The starting design is a nanobody whose CDR1 and CDR3 lie against a lysine-rich helical stretch of its target, 5-formyltetrahydrofolate cyclo-ligase from Staphylococcaceae. Every structure and every shift in binding described here comes from computation, not experiment.

Target: MDKKSLRQEKIKLMKAFAVEDQKPSADQYLTEALMHTSEYESAKRIGIVLSMPHEVDTYPIISKMISDNKKVYVPETNYKAKEMSFKHVDDLSNIGPDDKGINHVISDTEISNDLDLLIVPGLAFNDAGYRIGYGGGYFDKFLTHHQQSTISLIYDFQLDDFEIEAHDQPVQALIIATTK

Starting nanobody, numbered sequentially: QVQLQESGGGLVQAGGSLRLSCAASGGIDSVNYMGWFRQAPGKEREFVAASSLFTGKTYYADSVRGRFTISRDNAKNTVYLEMNSLKPEDTAVYYCAAMFSLDPFTDDLDDDAFWGQGTQVTVSS

The two are predicted to dock like this:
Amino acid sequence: MDKKSLRQEKIKLMKAFAVEDQKPSADQYLTEALMHTSEYESAKRIGIVLSMPHEVDTYPIISKMISDNKKVYVPETNYKAKEMSFKHVDDLSNIGPDDKGINHVISDTEISNDLDLLIVPGLAFNDAGYRIGYGGGYFDKFLTHHQQSTISLIYDFQLDDFEIEAHDQPVQALIIATTK
Amino acid sequence: QVQLQESGGGLVQAGGSLRLSCAASGGIDSVNYMGWFRQAPGKEREFVAASSLFTGKTYYADSVRGRFTISRDNAKNTVYLEMNSLKPEDTAVYYCAAMFSLDPFTDDLDDDAFWGQGTQVTVSS
Repeated sequence: MDKKSLRQEKIKLMKAFAVEDQKPSADQYLTEALMHTSEYESAKRIGIVLSMPHEVDTYPIISKMISDNKKVYVPETNYKAKEMSFKHVDDLSNIGPDDKGINHVISDTEISNDLDLLIVPGLAFNDAGYRIGYGGGYFDKFLTHHQQSTISLIYDFQLDDFEIEAHDQPVQALIIATTK
Repeated sequence: QVQLQESGGGLVQAGGSLRLSCAASGGIDSVNYMGWFRQAPGKEREFVAASSLFTGKTYYADSVRGRFTISRDNAKNTVYLEMNSLKPEDTAVYYCAAMFSLDPFTDDLDDDAFWGQGTQVTVSS
């Protein structure tokens, strides 16, 4: 199965699951399981994405991280430079749309790629921690140049087999929610 | 698979208007955005406008904001680009795209989006 077909399949499954009664409890399980990892407990500086509606809901996770006195950073992508960096979120009320209408931190906060833990998104994962993302390769590039603990929060239907490319970077751990 | 068919291009005088259409077939629920890119001779393909298939939010390049309007007919899986106050610098081939994300910057563009064949827009001075 090629990468384009796999992306299509997983997006379709995630959109279908996003409207199911089980979505909130699956997301809650992923949140609770993350909070009990040693990686989370020891981390002070955590990177995490701002989720789209079909994804694992990261907004409650960000709220818990802030209440746990973690410094939370979310991606800010320079589309012209094709670079990703992380910007501090001090309050979710400071999230708003960018020039393309995509949510980002609207306040003038610290940019830092020095993270203890990075929560890495994706569409498909194998059991070795490799991912198929939306394209662009931003996380593979980031992981090539930065060292930190890495965890992905996924639904069981995101597991699959696919070919690994030479520059792909795996995450260190998967937390998997059962969706059946 | 997702297939895209553009229509509505043509020749128009500066200050004029055109409406482009892009009909999608096959698996549109497997992508997150539909929109338009354009490519002038000797230039790279650039983003013009997009609409989220999930939220309905619209997105525009600065060069077209206020002049172009993207809209969608969900029942027909069709997006429209209403282009007003056209300028000669708007002359380009306009491509419809169905995208997983708004930033398909990879070494393999065919893996990041589905593309139409393109429709020529020419704005005479």

Binder Phe100 and Phe114 rest on the target's Lys4 and Gln8, while binder Asp29 forms a salt bridge with target Lys12. In CDR2, Phe54 lies against target Lys15 and Pro53. The middle of CDR3 reaches the target's Tyr79, Lys82, Ile102 and Tyr134.

## Mutant 1: positions 32, 105 and 113

With p.Asn32Leu, p.Phe105Gly and p.Ala113Gly, predicted affinity increases greatly. Binder Asn32 touched target Ile11 and hydrogen-bonded to Lys15; leucine packs against both, plus His54 and Tyr134, suggesting that this site welcomes a nonpolar group. Gly105 gives up the ring's contact with target Tyr79, and Gly113 keeps a backbone hydrogen bond to target Lys4. The credit cannot be divided, and all three replacements enter the current lead.

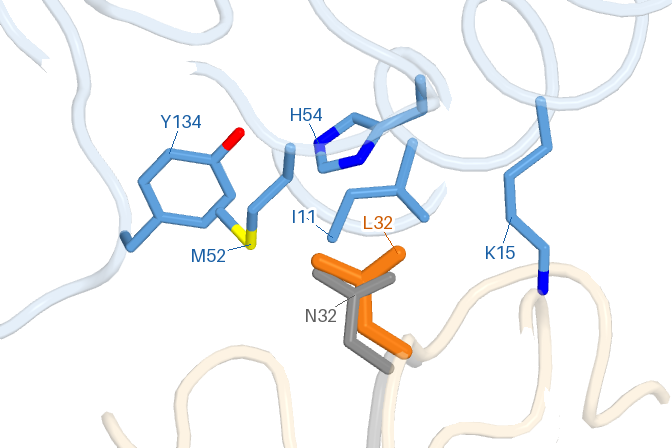
Binder p.Asn32Leu (old side chain gray, new orange) is shown among target Ile11, Lys15, Met52, His54 and Tyr134 (blue). Dashes in these pictures mark polar contacts in a single prediction; only those that persist from model to model count as bonds in the text.

## Mutant 2: positions 29, 102 and 111

Combining p.Asp29Ser, p.Leu102Phe and p.Asp111Trp ranks far lower than the current lead. No reliable binding mode emerges. The aspartates formed salt bridges with target Lys12 and Arg7, respectively, so lost charge pairing may contribute, as may the bulk of the new rings.

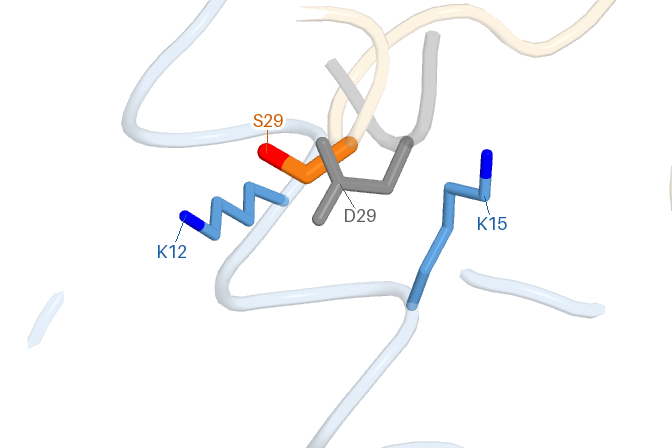
Binder p.Asp29Ser, overlaid on the earlier pose, appears beside target Lys12 and Lys15.

## Mutant 3: position 114

On its own, p.Phe114Leu is predicted to impair binding severely. The binder's ring lay against target Lys4 and Gln8, and with leucine the model finds no convincing placement. A flat aromatic face may cover these long side chains better than a branched one.

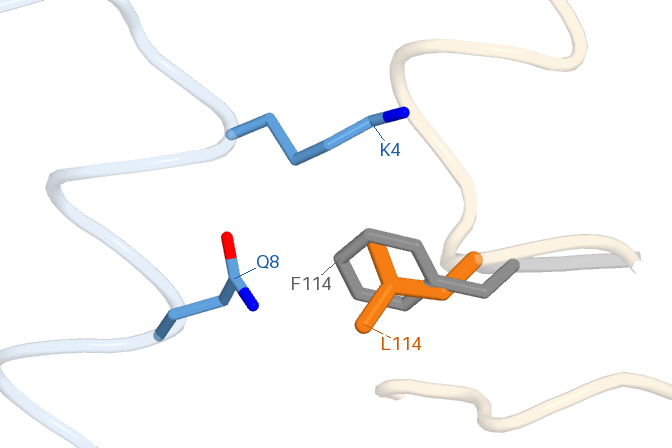
Binder p.Phe114Leu is drawn with target Lys4 and Gln8.

## Mutant 4: position 102

Under p.Leu102Thr, predicted affinity decreases. The smaller, more polar side chain leaves target Ile102 for Met52 and Tyr134. Binder Tyr59 also loses Ile102, and binder Lys57 its hydrogen bond to the backbone of target Gly101, suggesting that leucine helps seat this edge of the current lead.

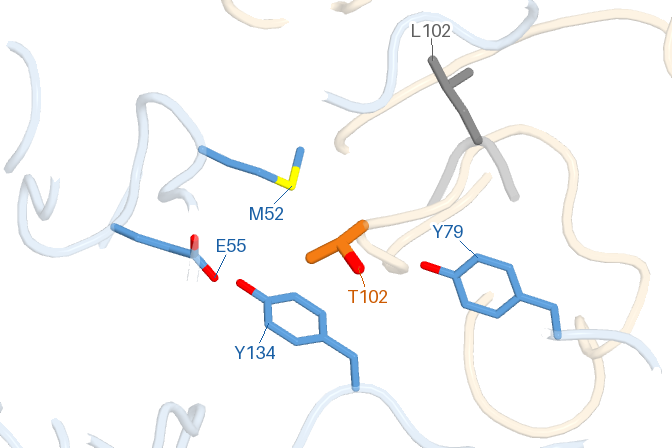
Binder p.Leu102Thr, with the old binder overlaid on the new pose, appears near target Met52, Glu55, Tyr79 and Tyr134.

## Mutant 5: positions 102 and 107

The pair p.Leu102Thr and p.Asp107Gly ranks much lower. Its placement is too uncertain to assign contacts. Beyond replacing the leucine that met target Ile102, it removes binder Asp107's salt bridge with target Lys82, which may deepen the loss.

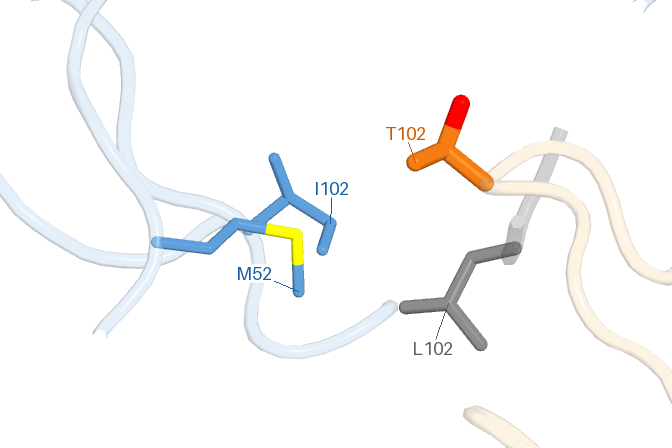
Binder p.Leu102Thr is shown with target Met52 and Ile102.

## Mutant 6: positions 55 and 102

Together, p.Thr55Gly and p.Leu102Thr are predicted to impair binding. Binder position 55 loses its packing against target Pro53, and Thr102 only grazes target Ile102. Binder Lys57 and Tyr59 suffer the same losses as in mutant 4, so glycine offers no evident rescue.

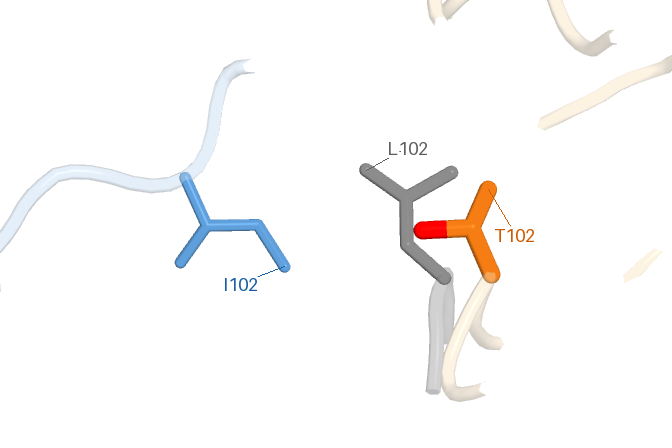
Binder p.Leu102Thr is drawn beside target Ile102.

## Mutant 7: positions 32, 57 and 105

For p.Leu32Asn, p.Lys57Ser and p.Gly105Leu, predicted affinity decreases sharply. Asn32 retains only target Ile11 from leucine's broad contact, and Ser57 drops the hydrogen bond to target Gly101. Leu105 settles against target Lys82, Gly136 and Tyr138, but any benefit appears outweighed.

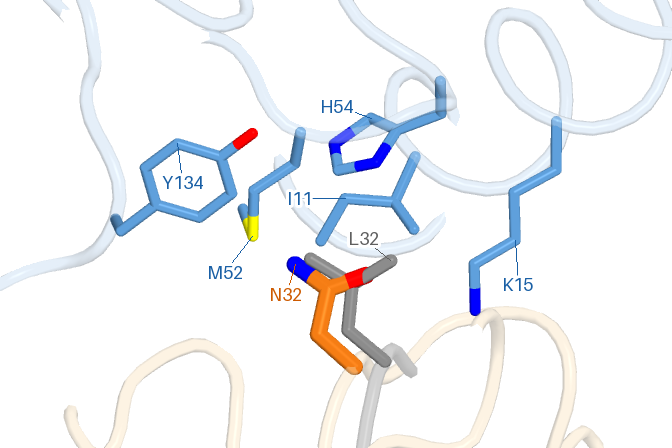
Binder p.Leu32Asn appears among target Ile11, Lys15, Met52, His54 and Tyr134.

## Mutant 8: position 114

The replacement p.Phe114Tyr ranks far lower. Tyrosine preserves the packing on target Lys4 and Gln8 and adds a hydrogen bond to Gln8. Elsewhere, however, binder Asp110 loses its salt bridge with target Lys4, and binder Tyr59 and Arg65 lose target Lys100 and Asp99, respectively. Accommodating the hydroxyl may shift the whole nanobody.

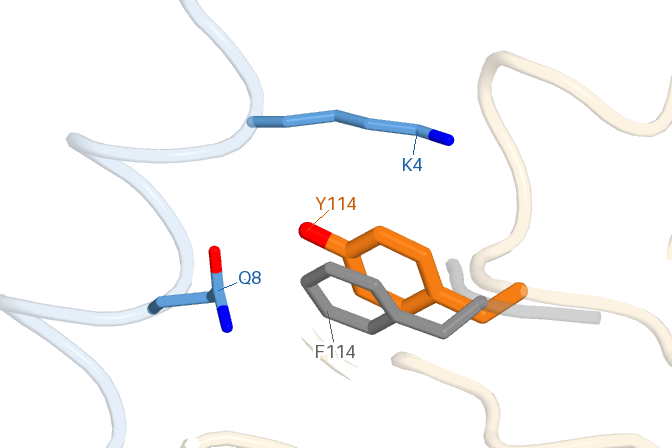
Binder p.Phe114Tyr is shown against target Lys4 and Gln8.

## Mutant 9: positions 31 and 54

Introducing p.Val31Gln and p.Phe54Tyr is predicted to impair binding greatly. No dependable pose remains. Binder Val31 bonded through its backbone to target Lys15, while Phe54 covered target Lys15, Ala18, Val19, Pro53 and His54. A hydroxyl may suit that largely nonpolar patch poorly, though glutamine could equally be responsible.

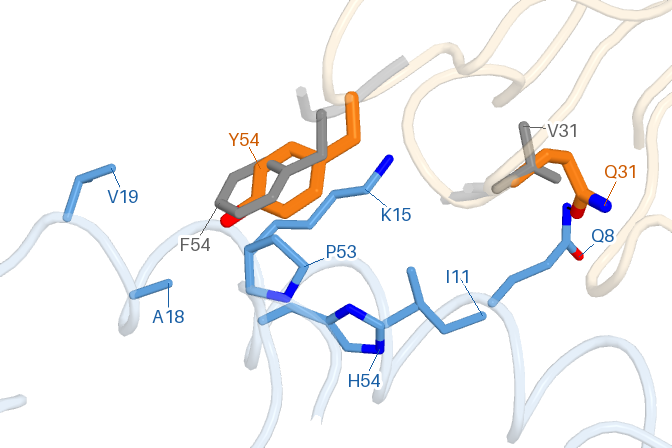
Binder p.Phe54Tyr and p.Val31Gln appear with target Gln8, Ile11, Lys15, Ala18, Val19, Pro53 and His54.

## Mutant 10: position 30

With p.Ser30Gly, predicted affinity increases. Serine hydrogen-bonded to target Gln8, whereas glycine merely brushes Arg7, Gln8, Ile11 and Lys12; binder Asp29 also loses its salt bridge. These contacts do not explain the gain, although glycine might let CDR1 fit the helix with less strain. This mutant becomes the current lead.

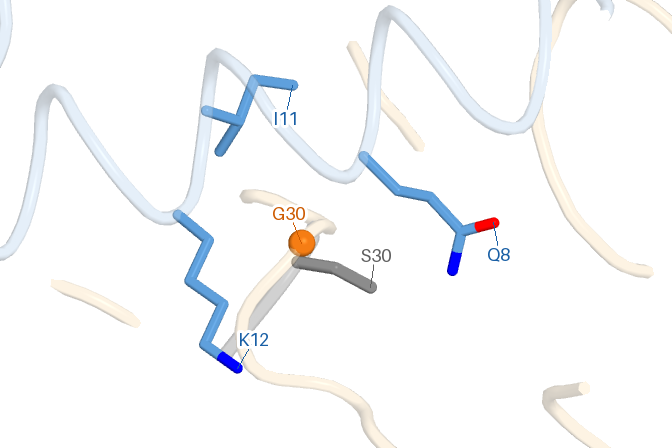
Binder p.Ser30Gly is drawn near target Gln8, Ile11 and Lys12.

## Mutant 11: positions 101, 103 and 114

The set p.Ser101Tyr, p.Asp103Val and p.Phe114Tyr ranks much lower. Tyr101 gains packing on target Met52 and Tyr79 and a hydrogen bond to the latter, while Val103 trades a hydrogen bond to target Tyr138 for contact with Lys100. Tyr114 again bonds to target Gln8 and, given mutant 8, is a plausible cause.

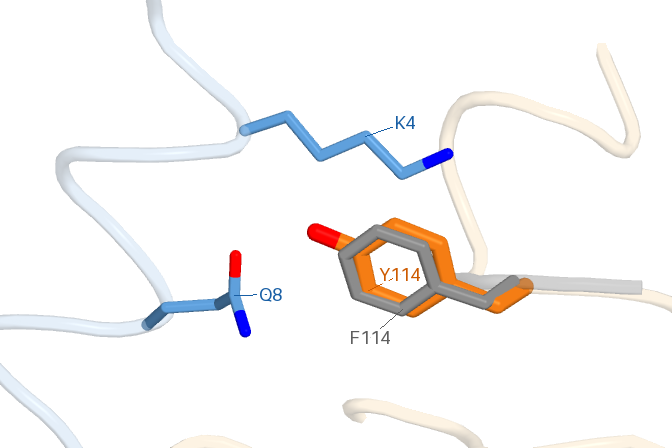
Binder p.Phe114Tyr appears beside target Lys4 and Gln8.

## Mutant 12: positions 30 and 113

When p.Gly30Leu joins p.Gly113Tyr, predicted affinity decreases steeply. The complex cannot be modelled with confidence. Both binder glycines lay close to the target helix, Gly113 bonding through its backbone to Lys4, so either large side chain may lack room.

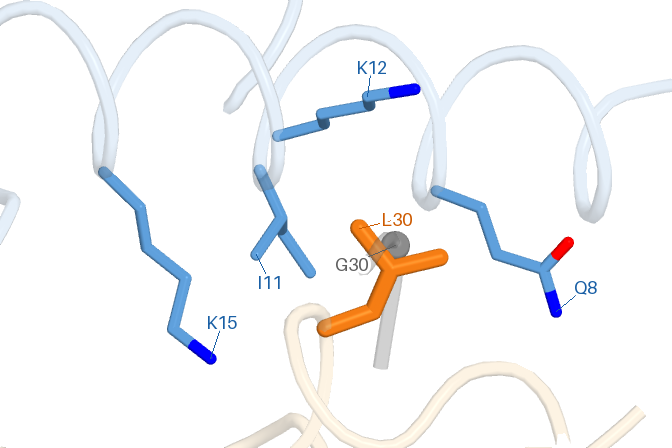
Binder p.Gly30Leu is shown with target Gln8, Ile11, Lys12 and Lys15.

## Mutant 13: positions 31 and 112

The combination of p.Val31Leu and p.Asp112Asn is predicted to improve binding. Leu31 keeps the backbone bond to target Lys15 and extends to Gln8. Asn112 lightly touches target Tyr134, where aspartate had no stable partner. Added packing or the removal of an unpaired charge could help, despite binder Asp110 losing its salt bridge to target Lys4. Both replacements join the current lead.

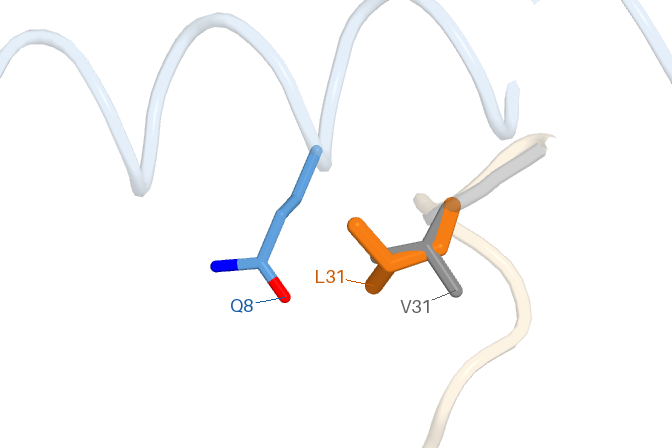
Binder p.Val31Leu is drawn beside target Gln8.

## Mutant 14: positions 102 and 107

On this background, p.Leu102Thr with p.Asp107Gly ranks higher. Thr102 exchanges target Ile102 for Met52 and Tyr134 and now hydrogen-bonds to Tyr79. Binder Pro104 takes over the Ile102 contact, and binder Asp103 pairs with target Lys100, although near the like-charged Asp98. Unlike in mutant 5, Asp107 has no steady partner to lose, which may partly explain the reversal. Both replacements are carried forward.

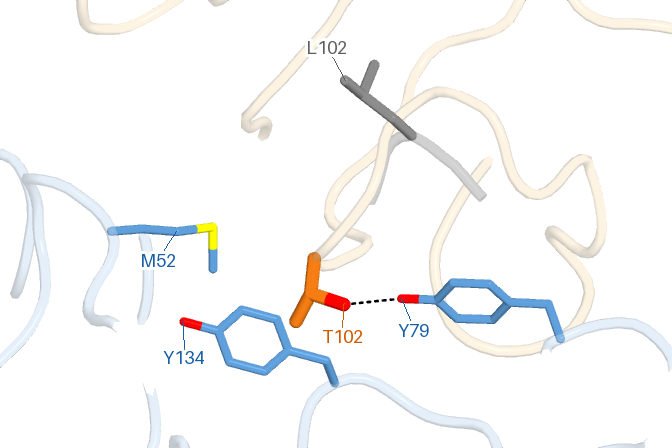
Binder p.Leu102Thr, with the old binder overlaid on the new pose, appears among target Met52, Tyr79 and Tyr134.

## Mutant 15: positions 29, 32 and 54

With p.Asp29Glu, p.Leu32Tyr and p.Phe54Tyr, predicted affinity decreases greatly. No credible pose is found. All three enlarge interface residues: binder Asp29 against target Lys12, Leu32 amid target Ile11, Met52, His54 and Tyr134, and Phe54 on its nonpolar patch. Crowding is plausible, but no single replacement can be blamed.

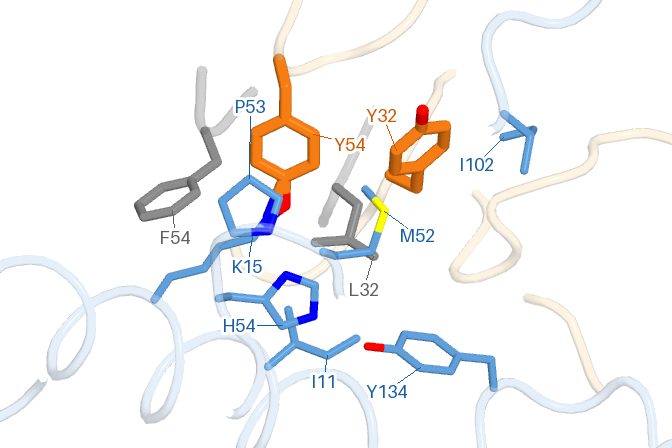
Binder p.Leu32Tyr and p.Phe54Tyr are shown with target Ile11, Lys15, Met52, Pro53, His54, Ile102 and Tyr134.

## What the predictions favor

Mutant 14 is the best design overall, ranking far higher than the start, with a confidently modelled interface.

Final nanobody: QVQLQESGGGLVQAGGSLRLSCAASGGIDGLLYMGWFRQAPGKEREFVAASSLFTGKTYYADSVRGRFTISRDNAKNTVYLEMNSLKPEDTAVYYCAAMFSTDPGTGDLDDNGFWGQGTQVTVSS

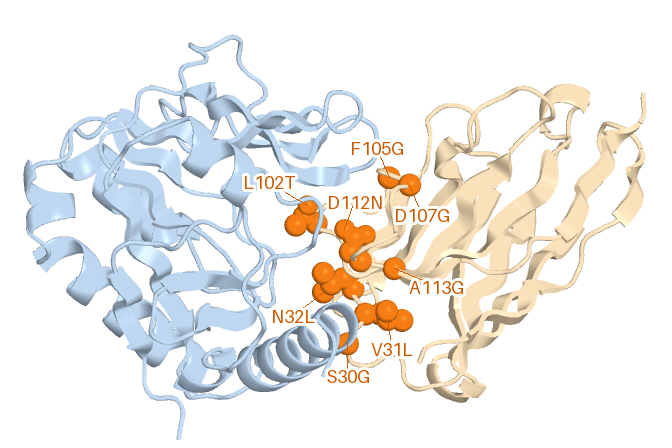
The final complex shows the target in pale blue, the binder in pale orange and side chains differing from the start as orange spheres.

Along the target's helical stretch, the predictions favor nonpolar packing supported by backbone hydrogen bonds to Lys4, Arg7 and Lys15. Binder Phe100 and Phe114 cover Lys4 and Gln8, binder Leu32 lies between Ile11 and Tyr134, and binder Phe54 spans the patch around Val19 and Pro53. Glycine is preferred at binder position 30. Leu31, Gly105, Asn112 and Gly113 also belong to favored combinations, though none is tested alone.

Around target Asp99 to Ile102, binder Lys57, Tyr59 and Arg65 supply backbone-directed hydrogen bonds and aromatic packing. Binder Asp103 and Asp108 pair with target Lys100 and Lys82. Threonine at binder position 102 is favored only alongside Gly107 in the later background, where it bonds to target Tyr79.

The clearest replacements to avoid are leucine and tyrosine at binder position 114. Combinations that enlarge positions 30 and 113, put tyrosine at 54, or strip the charges from 29 and 111 also fare poorly. An extra hydrogen bond does not ensure higher predicted affinity, and a replacement needs judging afresh when the rest of the binder changes.